# Tuning a minibinder against a putative restriction endonuclease domain

The target was a putative restriction endonuclease domain-containing protein from Actinomycetes, possibly just one domain of it. Its binding site consisted of a strand open to backbone pairing, with loops and short stretches of helix nearby.

Target sequence: MSVMEWPHDLLSFDDWINLPETPEYQVEVVEGVLHVAPRPMLFHQRVVYRLTSLMDEQLPDDWTALNEVEMVLCEAPLTVRVPDVLVAPDSLVEANPPRLDAGDVRLAVEVLSEGTRRTDQVTKFSEYAEAGIEHYWIVDLDSPVSMITYRLVDGDYENFGEFSGVAELEFAGSPITIDLNALTTRRAQRPE

Starting minibinder, 92 residues: MSEEEKVKLGLLYFIREAIEGDDVYKYDDSLVKKYKNDKEFWEFIHVIVSGVGGGILPEELADESYDFINKIKNKELKKDLKEYFIRRAEAN

Predicted starting complex, target first:
Amino acid sequence: MSVMEWPHDLLSFDDWINLPETPEYQVEVVEGVLHVAPRPMLFHQRVVYRLTSLMDEQLPDDWTALNEVEMVLCEAPLTVRVPDVLVAPDSLVEANPPRLDAGDVRLAVEVLSEGTRRTDQVTKFSEYAEAGIEHYWIVDLDSPVSMITYRLVDGDYENFGEFSGVAELEFAGSPITIDLNALTTRRAQRPE
Amino acid sequence: MSEEEKVKLGLLYFIREAIEGDDVYKYDDSLVKKYKNDKEFWEFIHVIVSGVGGGILPEELADESYDFINKIKNKELKKDLKEYFIRRAEAN
């Protein structure tokens, strides 16, 4: 007899907001089940910071890029994800809420550390599409650094480009340029 | 198999599944809901998550996690954790 055969009290939104702080690891909830993962290594954190900054500098003023933001995909059963980077309307961020509704998120980005398998991304792929997140990007840090961009078309994500080197994109009517190699450039080797 | 051997085997399966699933540990929602405010429960989670992050071999981590469970002072938590991992071993 497995644990899955027993009646379960799925985690509620109230359970989520009352969890103790867990600075040592990352937590999400998927269909009422707590998911716990190690916090990312510092190299991954640097890449996320650089990508967030590059996006935020180039976005129109009515959009903002942030990292480590909780987004609620569904309240019953509860699903809460924390993408590496997201883009949302600046007006919603200016209200200073503790988290966002995933339906208000325009872009979610996941950054995969070197050697990471993509199993978890399959589930997020369908979850983000159901939530109506128009853009979903996956940045893979395996050398050479690459990015796949997905866009929601009629309820399903379609591949809208695969990039290495310099990615030239359009987002929210604005041109966006991302030098993928600059995300991983060592500090001593940056051009002055 | 002894109780100890069953609990350790359940721990081993749990640890290996998480490693194969990109280091994401899926905890039983009934345990989380019952013990979310128990410090020893979160310390147990920390032992497993930090062990994987620190590169401890799954078999060693299962042994260390079992030893940690035996040191838990909250007897209800200790019992529930052992039962969970026994059931996990029996499901495989």
């Amino acid at each position: 007899m497995s644990v899955m055969e027993w009646p379960h009290d799925l985690l509620s939104f109230d359970d989520w907001i009352n969890l103790p702080e867990t600075p040592e690891y990352q937590v999400e909830v998927v269909e009422g089940v707590l998911h716990v993962a190690p916090r990312p290594m510092l190299f991954h954190q640097r890449v996320v910071y650089r990508l967030t900054s590059l996006m935020d500098e180039q976005l129109p003023d009515d959009w903002t890029a942030l990292n480590e933001v909780e987004m609620v995909l569904c309240e019953a059963p509860l699903t809460v994800r924390v993408p590496d980077v997201l883009v949302a309307p600046d007006s919603l961020v200016e209200a200073n809420p503790p988290r966002l509704d995933a339906g208000d998120v325009r872009l979610a980005v996941e950054v995969l550390s070197e050697g990471t398998r993509r199993t978890d991304q399959v589930t997020k792929f369908s979850e983000y599409a159901e939530a109506g997140i128009e853009h979903y990007w996956i940045v893979d840090l395996d050398s050479p650094v690459s990015m796949i961009t997905y866009r929601l078309v009629d309820g399903d994500y379609e591949n809208f480009g695969e990039f290495s080197g310099v990615a030239e994109l359009e987002f929210a009517g604005s041109p966006i340029t991302i030098d993928l190699n600059a995300l991983t450039t060592r500090r001593a080797q940056r051009p002055e | 198999m002894s109780e100890e051997e069953k609990v350790k085997l359940g721990l081993l399966y749990f640890i290996r599944e998480a490693i194969e699933g990109d280091d994401v540990y899926k905890y039983d929602d009934s345990l989380v809901k019952k013990y979310k405010n128990d410090k020893e429960f979160w310390e147990f989670i920390h032992v497993i998550v930090s062990g994987v992050g620190g590169g401890i071999l799954p078999e060693e981590l299962a042994d260390e996690s079992y030893d940690f469970i035996n040191k838990i002072k909250n007897k209800e938590l200790k019992k529930d954790l052992k039962e969970y991992f026994i059931r996990r071993a029996e499901a495989n």

Every structure and outcome here was computed, and none was confirmed by experiment.

At the start, binder Tyr25 and Tyr27 paired backbone to backbone with target Val36 and Leu34. The binder's second helix met the target's His8 to Leu11 loop and Asp15, while its third helix covered a patch around target Pro20 and Tyr25. Each mutant was compared with the parent, meaning the best design up to that point.

## W42F

Let's talk about W42F, which was predicted to hurt binding. Trp42, in the binder's third helix, had rested against target Leu19, Pro20, Thr22, Tyr25 and Leu34. Phenylalanine's smaller ring may have been unable to span that patch, though the mutant's placement was too uncertain to show its contacts. Trp42 stayed.

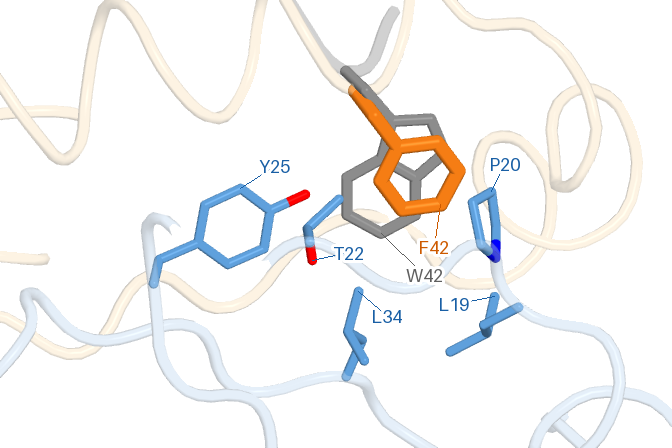
W42F, with the old side chain in gray, the new one in orange, and target Leu19, Pro20, Thr22, Tyr25 and Leu34 in blue. These views use one predicted model apiece and draw its polar contacts as dashes; the discussion ignores those that don't recur across predictions.

## Y27V

The modelled interaction of the Y27V mutant gained a great deal of strength over the parent. In the binder's first strand, valine kept tyrosine's backbone hydrogen bond to target Leu34 and its contact with Val36, and added packing against Leu34. Binder Lys33 also gained hydrogen bonds to the backbone of target Asp9 and Leu10, and binder Val49 reached target Ala37.

Valine's branched side chain favors strands, and its compact shape may have let the surfaces settle closer. This mutant became the parent.

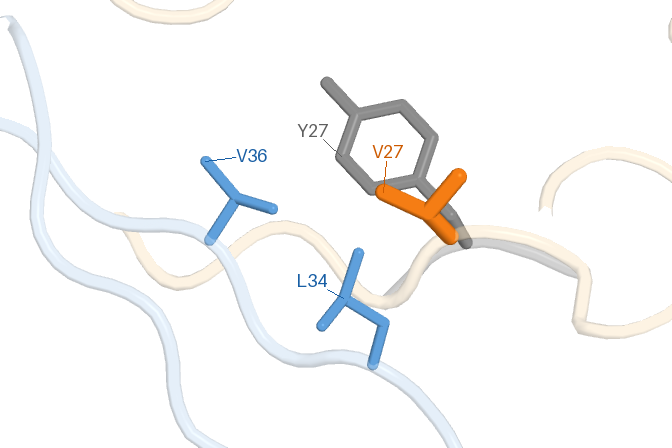
Y27V beside target Leu34 and Val36.

## Y25M

The predicted binding outlook for Y25M was positive. Tyr25, in the same binder strand, had offered only a backbone hydrogen bond to target Val36. Methionine preserved it and also packed against that valine, although binder Val49 lost touch with target Ala37. A flexible, nonpolar chain plausibly fitted this hydrophobic spot better than a rigid ring. Y25M was carried forward with Y27V.

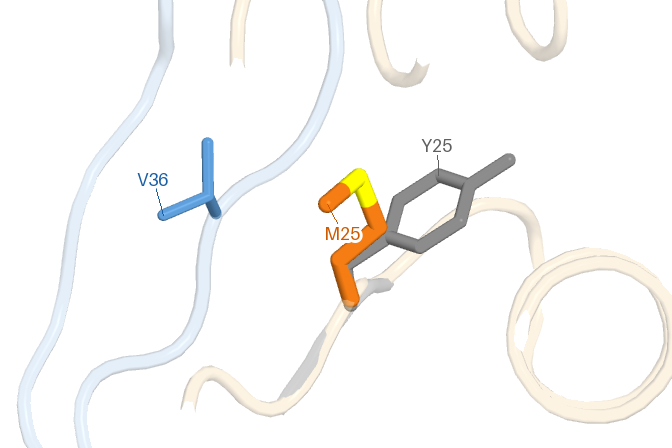
Y25M beside target Val36.

## W42V

With W42V in the binder, the complex was expected to be far less stable. Tryptophan lay against target Pro20 and Leu34 in this parent, whereas valine only grazed target Tyr25. Binder Lys36 gained contact with target Asn18 but lost its salt bridge to Asp15. Together with W42F, this suggested that the patch needed a large side chain as well as a hydrophobic one. The replacement was dropped.

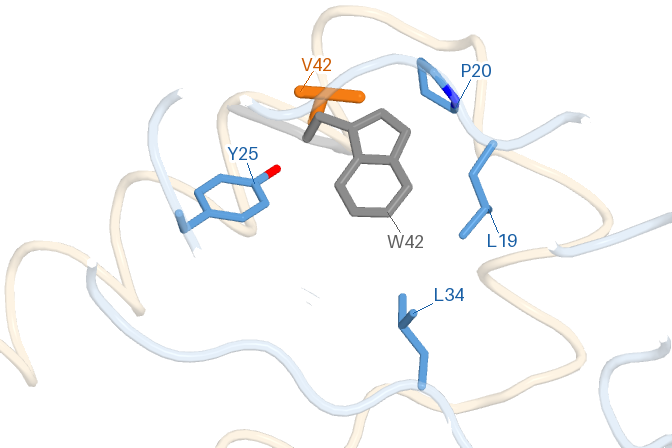
W42V among target Leu19, Pro20, Tyr25 and Leu34.

## E20Q

E20Q, in the binder's first helix, left predicted binding about as it was. Both residues hydrogen-bonded to target Arg117 through their backbone, which may explain why the charge mattered little. Binder Met25 lost its packing against target Val36, and binder Asp29 lost hydrogen bonds to target His8 and Asp9, at no clear cost. The parent stood.

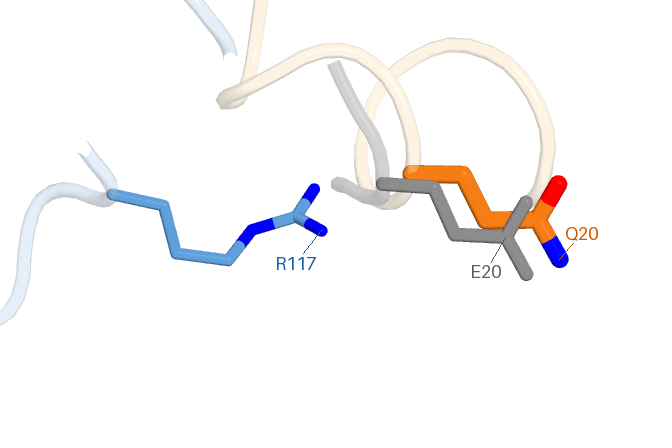
E20Q near target Arg117.

## R88K

Next comes R88K, which made no real difference to modelled binding. Arg88, in the binder's fifth helix, had leaned on target Val3. Lysine kept the charge but found no consistent partner, while binder Asp29 picked up contact with target Leu11. The arginine's contact seemed dispensable, but the replacement was not kept.

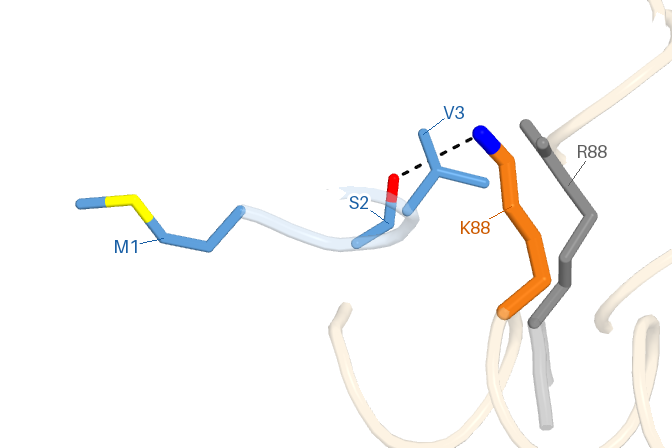
R88K near target Met1, Ser2 and Val3.

## D29R

The computed interaction of the D29R mutant lost strength against the parent. Asp29, in the binder's second helix, had hydrogen-bonded to target His8 and the backbone of Asp9 and Leu10. Arginine still touched the latter two but kept only the bond to Asp9.

Binder Lys33 also lost its salt bridge to target Asp9 and its hydrogen bonds to that loop's backbone. A long, positive neighbor may have displaced the lysine. The mutant was set aside.

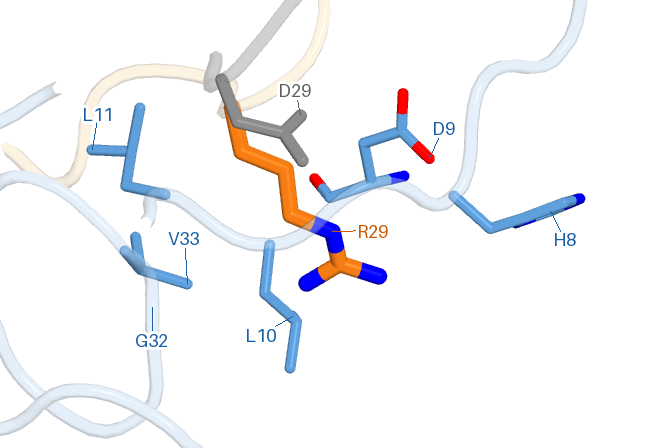
D29R with target His8, Asp9, Leu10, Leu11, Gly32 and Val33.

## K33Y

For K33Y, the predicted outlook was strongly negative. From the binder's second helix, Lys33 had formed salt bridges with target Asp9 and Asp15, hydrogen-bonded to the backbone of Asp9 and Leu10, and lain along Leu11. Tyrosine merely brushed the aspartates, and binder Asp29 lost its own bonds to the loop's backbone. An uncharged ring apparently could not stand in for a flexible, positive side chain in this acidic spot. Lys33 stayed.

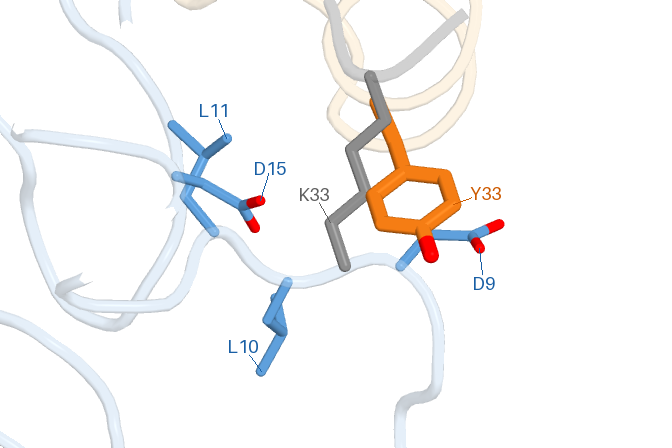
K33Y facing target Asp9, Leu10, Leu11 and Asp15.

## D22P

Once the binder acquired D22P, the complex was predicted to be much less stable. Asp22, in the loop before the binder's first strand, had sat near the like charge of target Asp120. Proline removed that repulsion and touched Asp120, but binder Asp23 and Met25 lost their packing against target Pro38 and Val36, respectively. Proline restricts the backbone, and it may have distorted the approach to the strand. It was not kept.

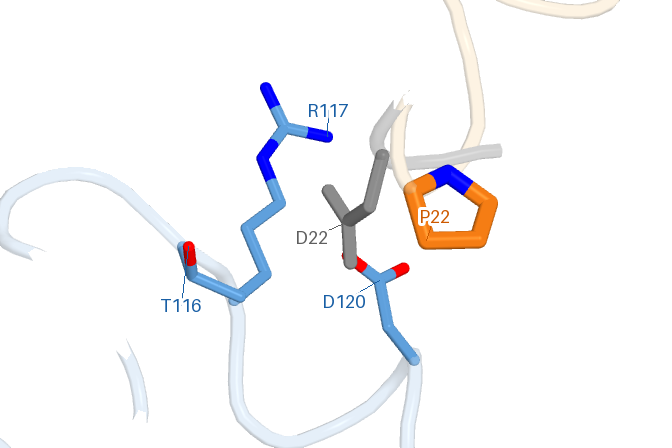
D22P near target Thr116, Arg117 and Asp120.

## G21Y

G21Y, at the end of the binder's first helix, left computed binding essentially unchanged. Glycine had made no lasting contact, while tyrosine reached target Thr119. Binder Asp22 also bonded to that threonine's backbone, and binder Leu31 met target Trp6. These additions brought no evident benefit, so the parent remained.

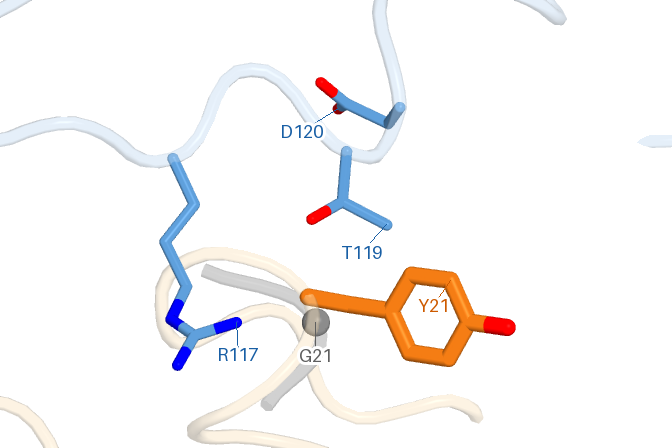
G21Y near target Arg117, Thr119 and Asp120.

## A91I

Consider A91I, which neither helped nor hurt predicted binding. Ala91, in the binder's fifth helix, had touched target Val3, and the bulkier isoleucine added Trp6. As with R88K, packing near the start of the target chain seemed to count for little. Alanine was retained.

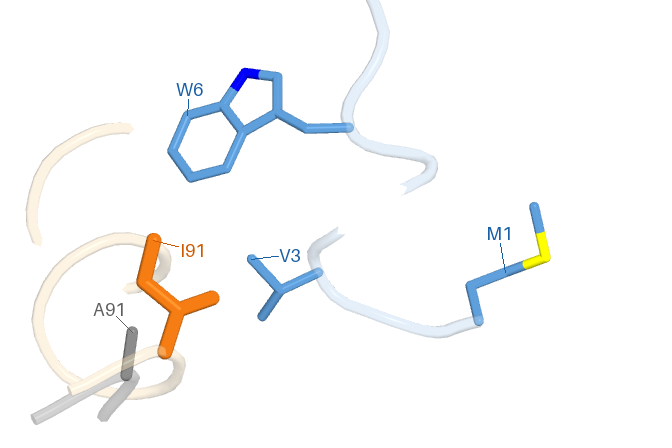
A91I beside target Met1, Val3 and Trp6.

## D29P

The D29P mutant's modelled interaction was stronger than the parent's. Proline traded aspartate's hydrogen bonds to the target loop for packing against Pro7, Leu10, Leu11 and Val33. The gain came even though binder Val27 lost contact with target Val36 and binder Lys36 lost its salt bridge to target Asp15.

Proline often sits well at the beginning of a helix, and its compact ring probably suited these nonpolar neighbors. Unlike arginine, it also left binder Lys33 bridged to target Asp9. D29P joined Y27V + Y25M in the parent.

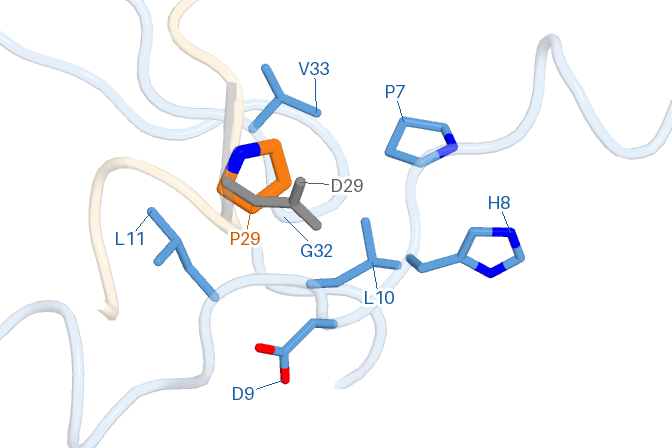
D29P with target Pro7 through Leu11, Gly32 and Val33.

## D22N

D22N, in the binder's loop, left expected binding much the same. In this parent, Asp22 only skimmed target Thr116 and Arg117. Asparagine packed against Arg117 and hydrogen-bonded to its backbone and to Asp120, while binder Pro29 slipped off target Pro7. Losing the charge was tolerated, which pointed to backbone restriction as the trouble with D22P. The parent was unchanged.

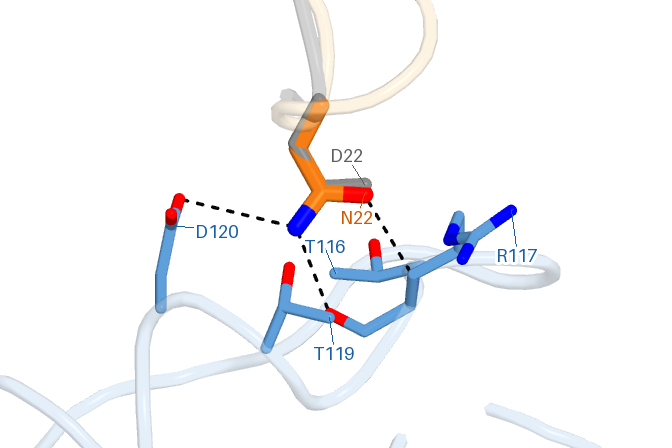
D22N near target Thr116, Arg117, Thr119 and Asp120.

## S30A

With S30A, the complex was computed to be about as stable as before. Ser30, in the binder's second helix, had hydrogen-bonded to the backbone of target His8. Alanine made only glancing contact with target Asp9, and binder Pro29 again lost target Pro7. Water may have replaced the missing bond at little cost. Serine stayed.

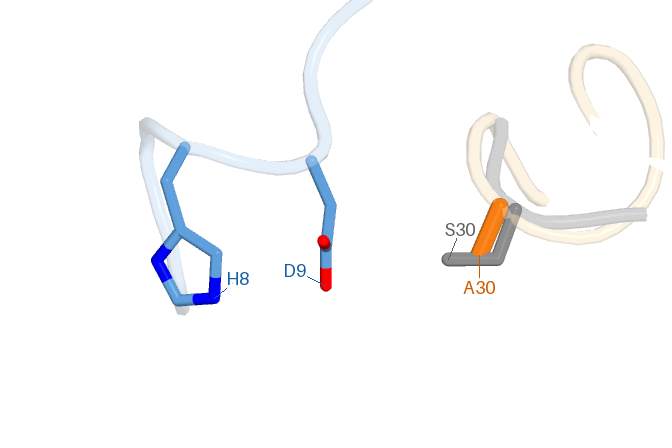
S30A beside target His8 and Asp9.

## H46L

H46L, in the binder's third helix, had no clear effect on predicted binding. Histidine had rested on target Tyr25, and leucine touched both Tyr25 and Glu24. Binder Asp22 also engaged target Arg117, and binder Ile45 met target Val36. The contacts did not explain the absence of a gain, and the replacement was not adopted.

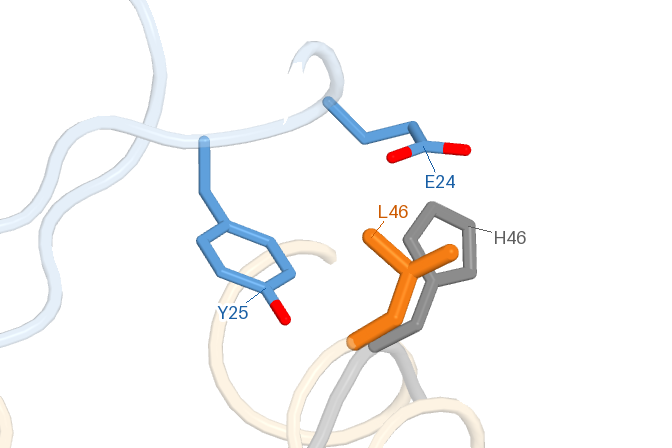
H46L against target Glu24 and Tyr25.

## G21Y alongside Pro29

Let's return to G21Y, which left modelled binding about level in the newer parent too. Where binder Gly21 had scarcely reached target Asp120, tyrosine packed against Thr119 and Asp120 and hydrogen-bonded to the latter. Binder Asp22 added bonds to the backbone of target Arg117, Thr119 and Asp120. Such polar contacts may only have repaid the cost of shedding water. Glycine remained.

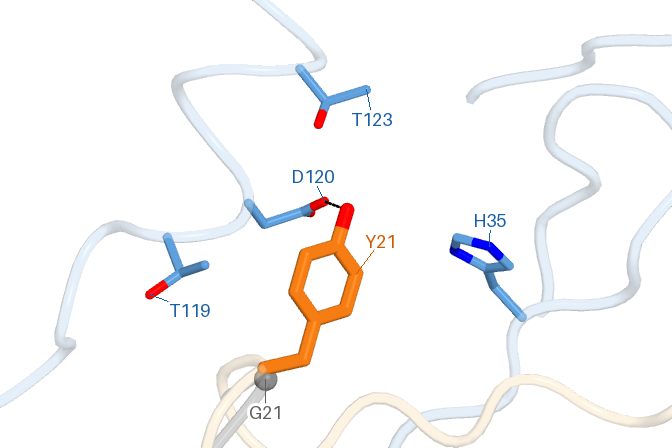
G21Y with target His35, Thr119, Asp120 and Thr123.

## H46F

The predicted interaction of the H46F mutant roughly matched the parent's. Like leucine, phenylalanine added target Glu24 to histidine's contact with target Tyr25, and binder Ile45 reached target Val36. Three different side chains had now fared alike, suggesting a tolerant position. His46 was kept.

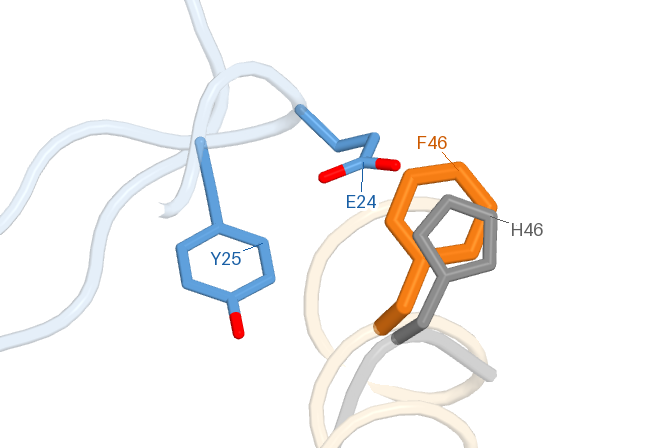
H46F against target Glu24 and Tyr25.

## K36V

The computed binding outlook for K36V was neutral. In the loop after the binder's second helix, lysine and valine both touched target Leu19. Binder Trp42 now reached that leucine too, and binder Ile19 and Asp22 gained hydrogen bonds to target Arg117. The lysine's salt bridge was already absent in this parent, so its charge probably had little to offer. The replacement was not carried forward.

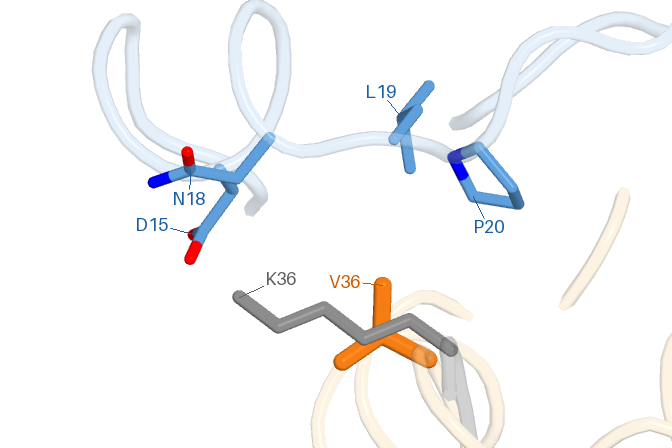
K36V near target Asp15, Asn18, Leu19 and Pro20.

## Y25M + Y27V + D29P

The best design combined Y25M + Y27V + D29P. It was predicted to bind far better than the start, and its interface was modelled with confidence.

Final sequence: MSEEEKVKLGLLYFIREAIEGDDVMKVDPSLVKKYKNDKEFWEFIHVIVSGVGGGILPEELADESYDFINKIKNKELKKDLKEYFIRRAEAN

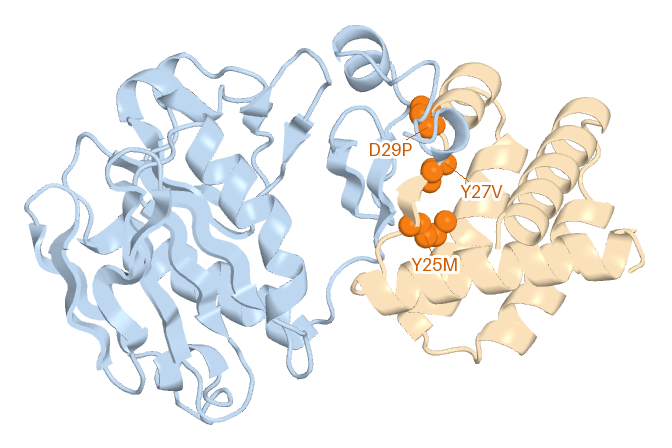
The final complex, with the target in pale blue, the binder in pale orange, and the side chains from Y25M + Y27V + D29P as orange spheres.

## What this target wanted from a binder

The predictions favored a binder strand paired with target Leu34 and Val36, carrying nonpolar side chains that packed against them: methionine at binder position 25 and, above all, valine at 27. At binder position 29, compact proline against target Leu10, Leu11 and Val33 did better than aspartate's hydrogen bonds. Two original binder residues appeared to be anchors, with Lys33 placing a positive charge between target Asp9 and Asp15, and Trp42 laying a broad ring over target Pro20 and Leu34.

The predictions argued against shrinking binder Trp42, swapping Lys33 for tyrosine, or placing arginine at 29 or proline at 22. The replacements tried at binder positions 20, 21, 30, 36, 46, 88 and 91 changed little, even when they added contacts. The modelled gains came from close nonpolar fit along the target's strand and the loop beside it.